Minibinder design against an EspG family protein

A binder at this site had to satisfy several kinds of chemistry at once. A β-strand offered backbone hydrogen bonds, aromatic and aliphatic side chains offered surface to bury, and arginines and acidic residues made the placement of charge a further problem. The target was an EspG family protein from Actinomycetes.

Target sequence: MRLENTTSWRASWGSEHQIDLALYLRDVLALSVDDDQVLPPVEPAVPVHIPPAINRAEVQAQWSGWWTDLLTFLRGRGESSPRAPRTRLRRPQPGDGSAIDLAVQHFAPAALRHFAAARGSGLRDGAPLSAPGFYRRHILAGDRLGQLVRETEVHLGRRAHPFRLSVIEISVAGRIWTRTAEDQILVSSRFAEDPPALEAAMRTVIRELA

Starting 64-residue minibinder: MKVFIFKDGEDSVYKVKLTNKNGLRKIFWERIPASEAGKVEIDLDVDEEDYSEEDLKVTEVDVR

The predicted pose of the binder on its target:
Amino acid sequence: MRLENTTSWRASWGSEHQIDLALYLRDVLALSVDDDQVLPPVEPAVPVHIPPAINRAEVQAQWSGWWTDLLTFLRGRGESSPRAPRTRLRRPQPGDGSAIDLAVQHFAPAALRHFAAARGSGLRDGAPLSAPGFYRRHILAGDRLGQLVRETEVHLGRRAHPFRLSVIEISVAGRIWTRTAEDQILVSSRFAEDPPALEAAMRTVIRELA
Amino acid sequence: MKVFIFKDGEDSVYKVKLTNKNGLRKIFWERIPASEAGKVEIDLDVDEEDYSEEDLKVTEVDVR
């Protein structure tokens, strides 16, 4: 334990290719999902297209388990320490030749293009990839998240307990802030573009984790 | 990637790390002891299939 005398915490925010792909598949194949996994449609909308080679019924049967496995993987499972030595993780794979593996192979290029185009359309210089521009627009980038944790610590009269938090941004219609695990949240881009709401929601989560 | 370092009291700092690969923009925050502020090792929770070693190499450090 490198921080016996210091309480550490960490957090992450961002999109995940496999989560984007799973939602793309849900929409392009018009899949029904378990009630606790329902999320709004992908934005921009994905037109339904079910190629003859794709076994939609089997993909649907496999999707909910795959979704659960992806979310579990993204929690960095296997360690409860916020400083667990995980610099790079290997994601779970669909079974070779399974219906969902074949659908992933078929649609992955289209899904990548769909979200890449959507993410680039609102920015001028292709440098939405520019860290400074993105940094300035994201209310929690820079020192603001650290300030929220520090404010919570002042209120508590102590350092926060060790914690981690993963915020996964998803491109869906509507305003989503869904806690999928103690340390994991799905957030829609529309919710993230509301700074007062985002800050309030983040304070609540920090208060519970600290 | 770019790294920003902020003071957090007298005994700690926190780092803000920004990565961007193929439209995947990520922000990471981590509080560490002030004595380790120069440490360049990054413990990132990323999918190894989406990021190469070059994508994760620190290219700039900004201390605030």

All structures and effects described here were computed by structure prediction, not measured. Each mutant was made from, and compared with, the best design so far, and changes always refer to the binder.

1. With R31I in strand 3 and L44M in a loop, predicted binding fell sharply. Binder R31 had paired its backbone with target W9, hydrogen-bonded to the backbone of target T7 and formed a salt bridge with target E153, whereas L44 had only grazed target R86. The mutant could not be placed reliably. Losing the long, charged arginine was the likelier cause, although neither change was tested alone.

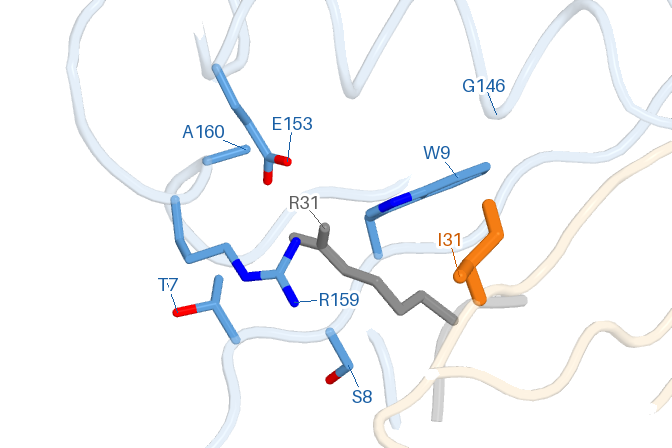
R31I laid onto the earlier pose, with the old side chain gray, the new one orange and target residues, including T7, W9 and E153, blue. These views use one predicted model apiece and draw its polar contacts as dashes; the text counts only contacts that most of the models share.

2. The mutant with loop changes D43V and E49D was predicted to engage the target about as strongly as the starting design, which was retained. The pose shifted, and the shorter D49 lost the packing and salt bridge that E49 had made with target R91. Position 43 went from brushing target R83 to brushing target P85. The E49 bridge therefore appeared dispensable.

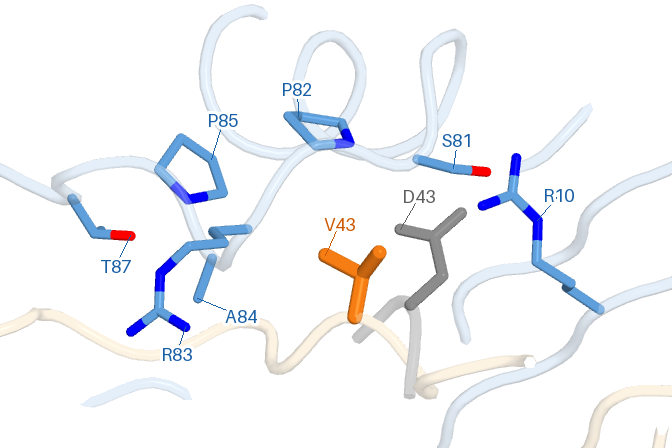
D43V near target R83 and P85.

3. The model estimated that I27H and P33L, both in strand 3, greatly diminished binding. Binder I27 had paired with the backbone of target W13 and packed against target F134, H138 and A141, while P33 had rested on target L3. No dependable complex emerged, so the effect of a polar ring at 27 could not be separated from that of losing proline.

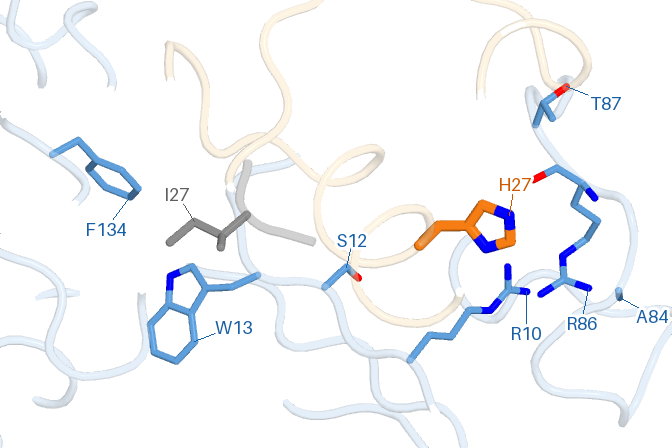
I27H laid onto the earlier pose, near target S12, W13 and F134.

4. Carrying R31K and the loop change D47L, the binder was expected to attach less firmly. Lysine kept the charge at 31 but lacked arginine's forked hydrogen-bonding group, and leucine could not replace the salt bridge from D47 to target R91. Either loss might have mattered, and the mutant's placement was too uncertain to tell.

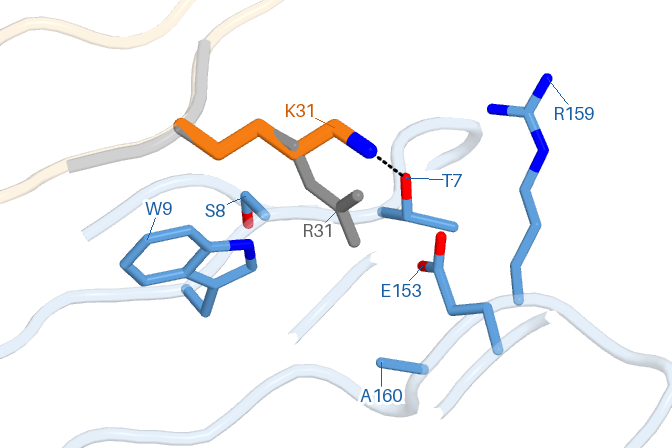
R31K near target W9, E153 and R159.

5. With P33R installed, the design was predicted to be a far inferior binder, and the starting design remained the best so far. Proline had packed against target L3, whereas the arginine mutant had no well-defined position on the target. This single change suggested that the compact ring or its restraint on the backbone mattered, which would also fit the mutant containing P33L.

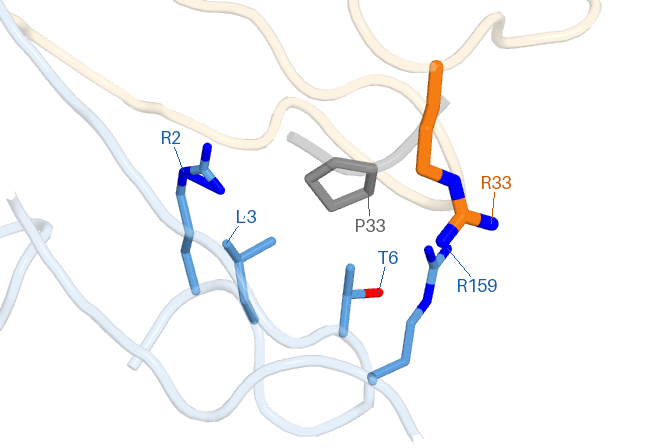
P33R laid onto the earlier pose, near target R2, L3 and T6.

6. Modelled with the target, the I27T mutant seemed a much stronger binder and became the best design so far. Threonine kept the backbone pairing with target W13 but packed against target L140 instead of F134, H138 and A141. As the binder shifted, its V13 reached target W9 and its K15 hydrogen-bonded to the backbone of target L140 and G142. Binder F6 left target G142 and D143, and binder D8 lost its bridge to target R150. A smaller, more polar side chain, still β-branched and suited to a strand, plausibly let the sheet seat better.

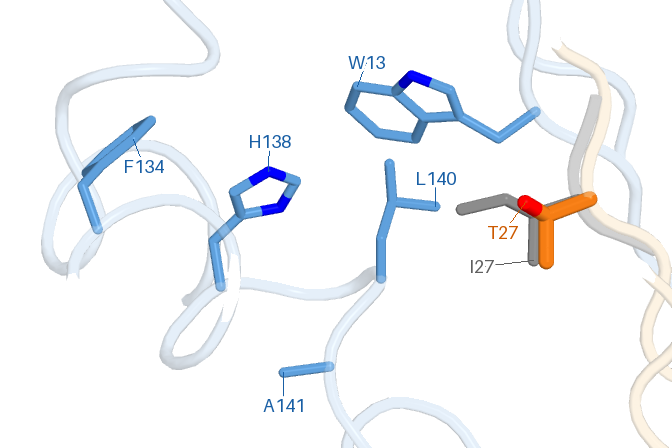
I27T among target W13, F134, H138, L140 and A141.

7. With E30T in strand 3, predicted binding stayed level, and the change was not kept. Glutamate had packed against target R10 and paired with its charge, while threonine only skimmed target W9 and R10. Salt bridges from binder R31 to target E153 and from binder D62 to target R150 also disappeared, perhaps offset by a new hydrogen bond from R31 to the backbone of target T7.

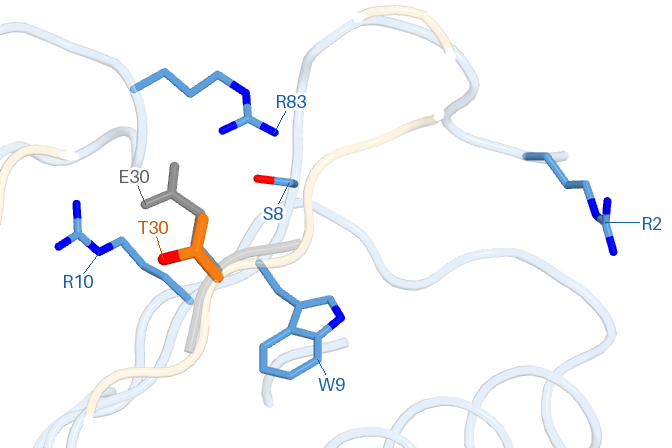
E30T beside target W9 and R10.

8. The E30V mutant was computed to engage the target about as strongly as the best design so far. Valine likewise gave up the bridge to target R10 for glancing contact, while binder L24 gained packing against target H17 and binder E49 against target R91. Position 30 apparently needed neither a charge nor a hydroxyl.

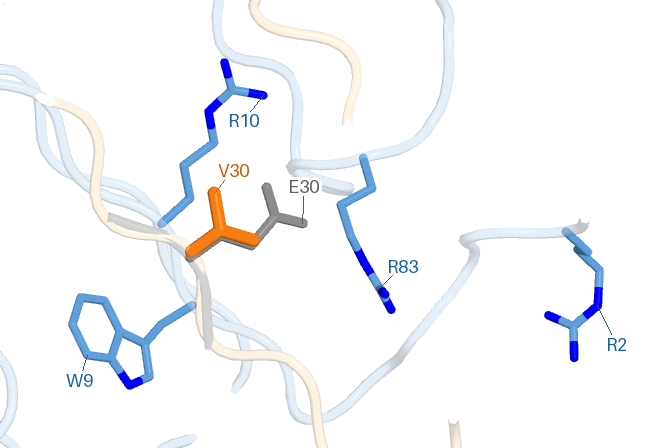
E30V beside target W9 and R10.

9. The model estimated that N22Y in a loop and E60L in strand 4 left binding essentially unchanged. Tyrosine kept the contact with target L112 and added target H17, but the backbone hydrogen bond to target R119 was lost, possibly an even trade. Position 60 made no lasting contact in either form.

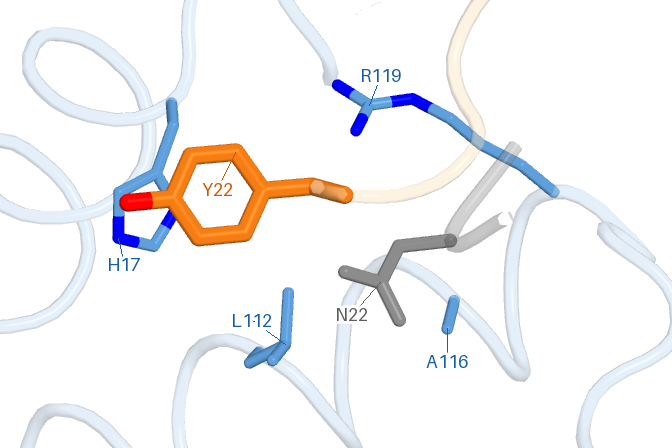
N22Y near target H17, L112 and R119.

10. Carrying G23E and E30Y in strand 3, the binder was expected to attach with about equal firmness. Binder E23 packed against target R119, to which the glycine backbone had hydrogen-bonded. The Y30 ring lay against target L3 and R10, replacing the salt bridge. Exchanging these polar interactions for packing brought no evident advantage.

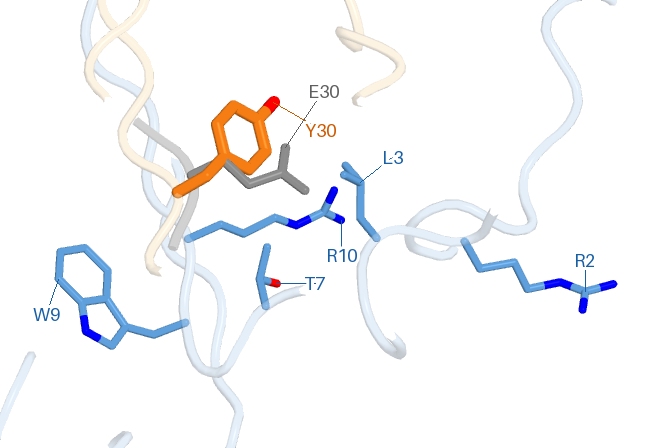
E30Y near target L3 and R10.

11. With E30R and the strand 4 change D62E installed, the design was predicted to be an equivalent binder, leaving I27T the only change carried forward. Binder R30 still packed against target R10 despite their like charges. The longer E62 lost the bridge to target R150, but touched target G142 and D143 and hydrogen-bonded to the latter's backbone. Even charge reversal at 30 seemed tolerable in this pairing.

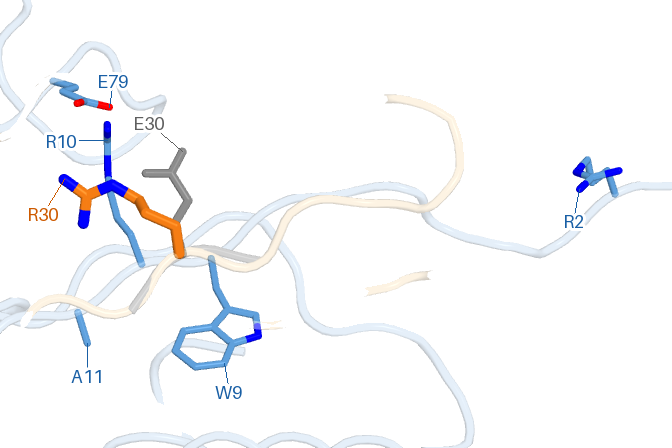
E30R near target R2, W9 and R10.

12. Modelled in complex, the mutant with K17A and T19E in strand 2 seemed a stronger binder, and both changes were kept. Position 17 had no persistent target contact before or after, whereas E19 gained packing against target L129 as the pose shifted. Glutamate's longer reach may have helped, as may a more negative binder facing an arginine-rich site, but neither change could be credited alone.

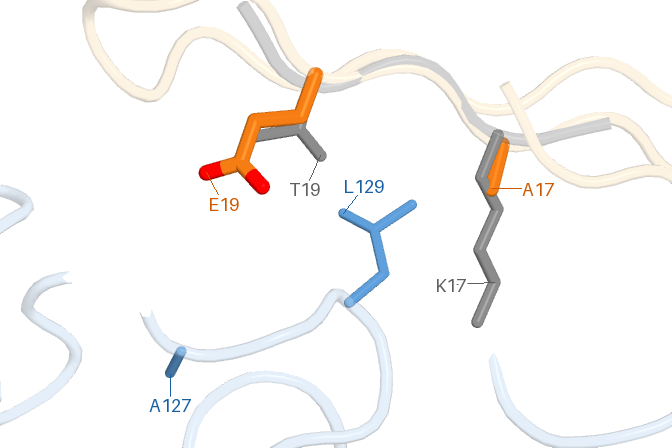
K17A and T19E with target A127 and L129.

13. With F6Y in strand 1, predicted binding held level, and phenylalanine was retained. In the best design so far, F6 again lay against target G142 and D143, whereas tyrosine made no stable contact. Binder E36 gained packing against target R2, while bridges to target E153 and R86 lapsed. The contact at position 6 appeared inessential.

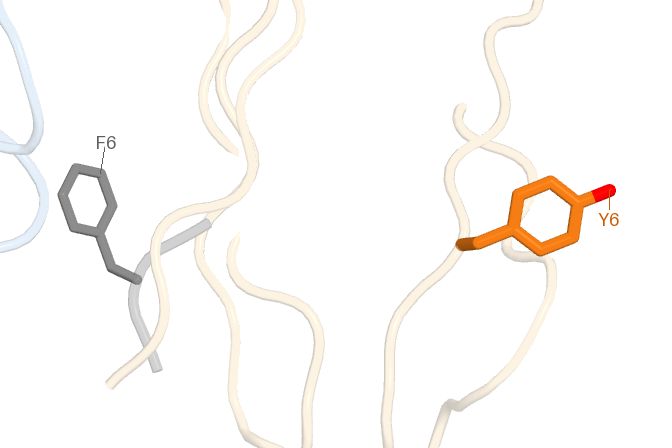
F6Y with the old binder laid onto the new pose and no target residue close enough to draw.

14. The mutant with E19T and T27I, two reversions, was predicted to engage the target less strongly than the best design so far and was discarded. Position 19 lost its contact with target L129. Isoleucine kept the interactions with target W13 and L140 and even added target Y135, so extra hydrophobic contact did not ensure a better result. The decline agreed with mutants 6 and 12, without showing each reversion's share.

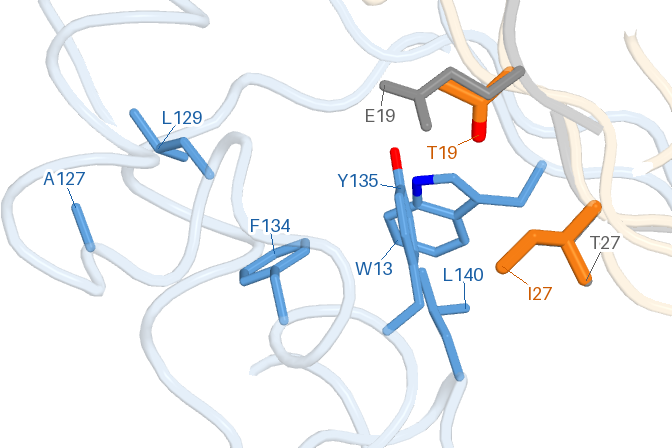
T27I and E19T with target W13, L129, Y135 and L140.

15. The model estimated that Y14V in strand 2 and E30D boosted binding, and both were carried forward. By this stage E30 only packed against target R10, and the shorter aspartate formed a salt bridge with it. Binder R31 gained backbone pairing with target S8, and binder I32 met target T7. Neither Y14 nor V14 held a steady target contact, though valine's preference for strands might have helped indirectly. The longer strand pairing was a plausible explanation, but could not be assigned to either change.

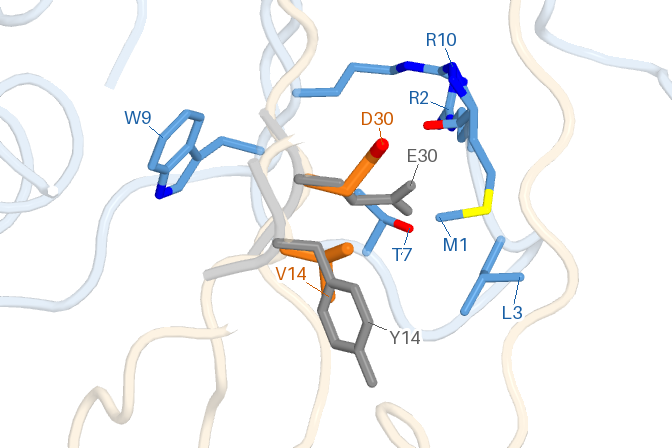
E30D and Y14V with target T7, W9 and R10.

16. Carrying K15G in strand 2 and F28V in strand 3, the binder was expected to attach far less firmly, and neither change was kept. Binder K15 had hydrogen-bonded to the backbone of target L140 and G142, and F28 had covered target S12. The mutant gave no trustworthy arrangement. Removing the lysine, loosening a strand with glycine and losing the aromatic ring could each have contributed.

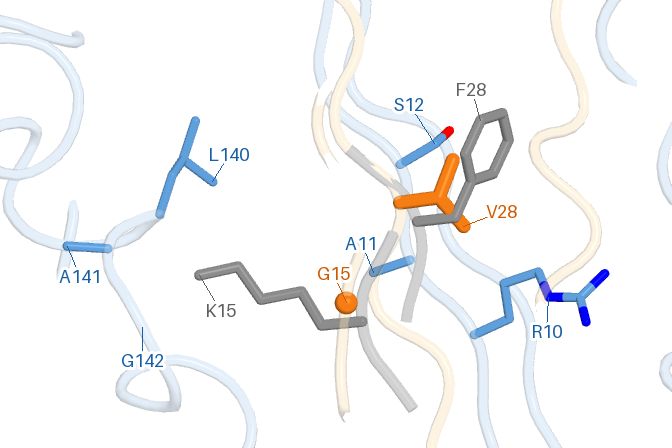
F28V and K15G with target S12, L140 and G142.

The best design overall was mutant 15, which carried Y14V, K17A, T19E, I27T and E30D and was predicted to bind far better than the start, with a confidently modelled interface.

Final sequence: MKVFIFKDGEDSVVKVALENKNGLRKTFWDRIPASEAGKVEIDLDVDEEDYSEEDLKVTEVDVR

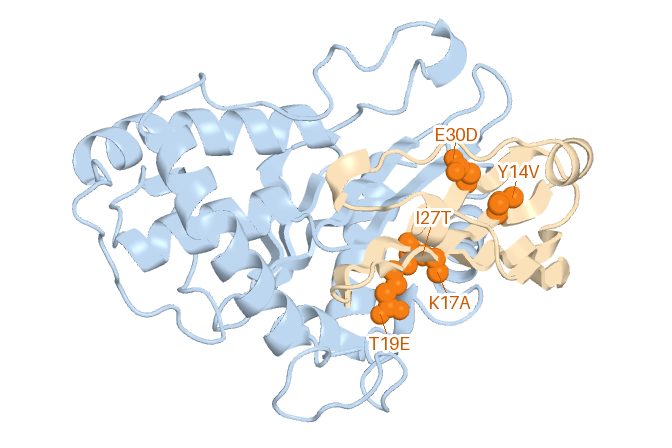
The final complex, with the target pale blue, the binder pale orange and side chains that differ from the start as orange spheres.

The predictions favored a binder whose strand 3 paired with the target backbone, through binder R25, T27, W29 and R31 opposite target S15, W13, A11 and W9 with S8, respectively. The clearest preference was for small, β-branched threonine over isoleucine at 27. Binder W29, never varied, set a large aromatic ring among target W9, W13, L140 and L145. Proline at 33 was worth preserving, as were arginine at 31, lysine at 15, phenylalanine at 28 and aspartate at 47, although these four were changed only in pairs.

Around that core, the predictions favored acidic residues, including glutamate at 19 together with alanine at 17, and aspartate at 30 together with valine at 14. Position 30 nevertheless accepted many side chains, and several salt bridges came and went at little predicted cost. The changes to avoid were added bulk at 27, replacement of the proline, and combinations that stripped the side chains anchoring strands 2 and 3 to the target.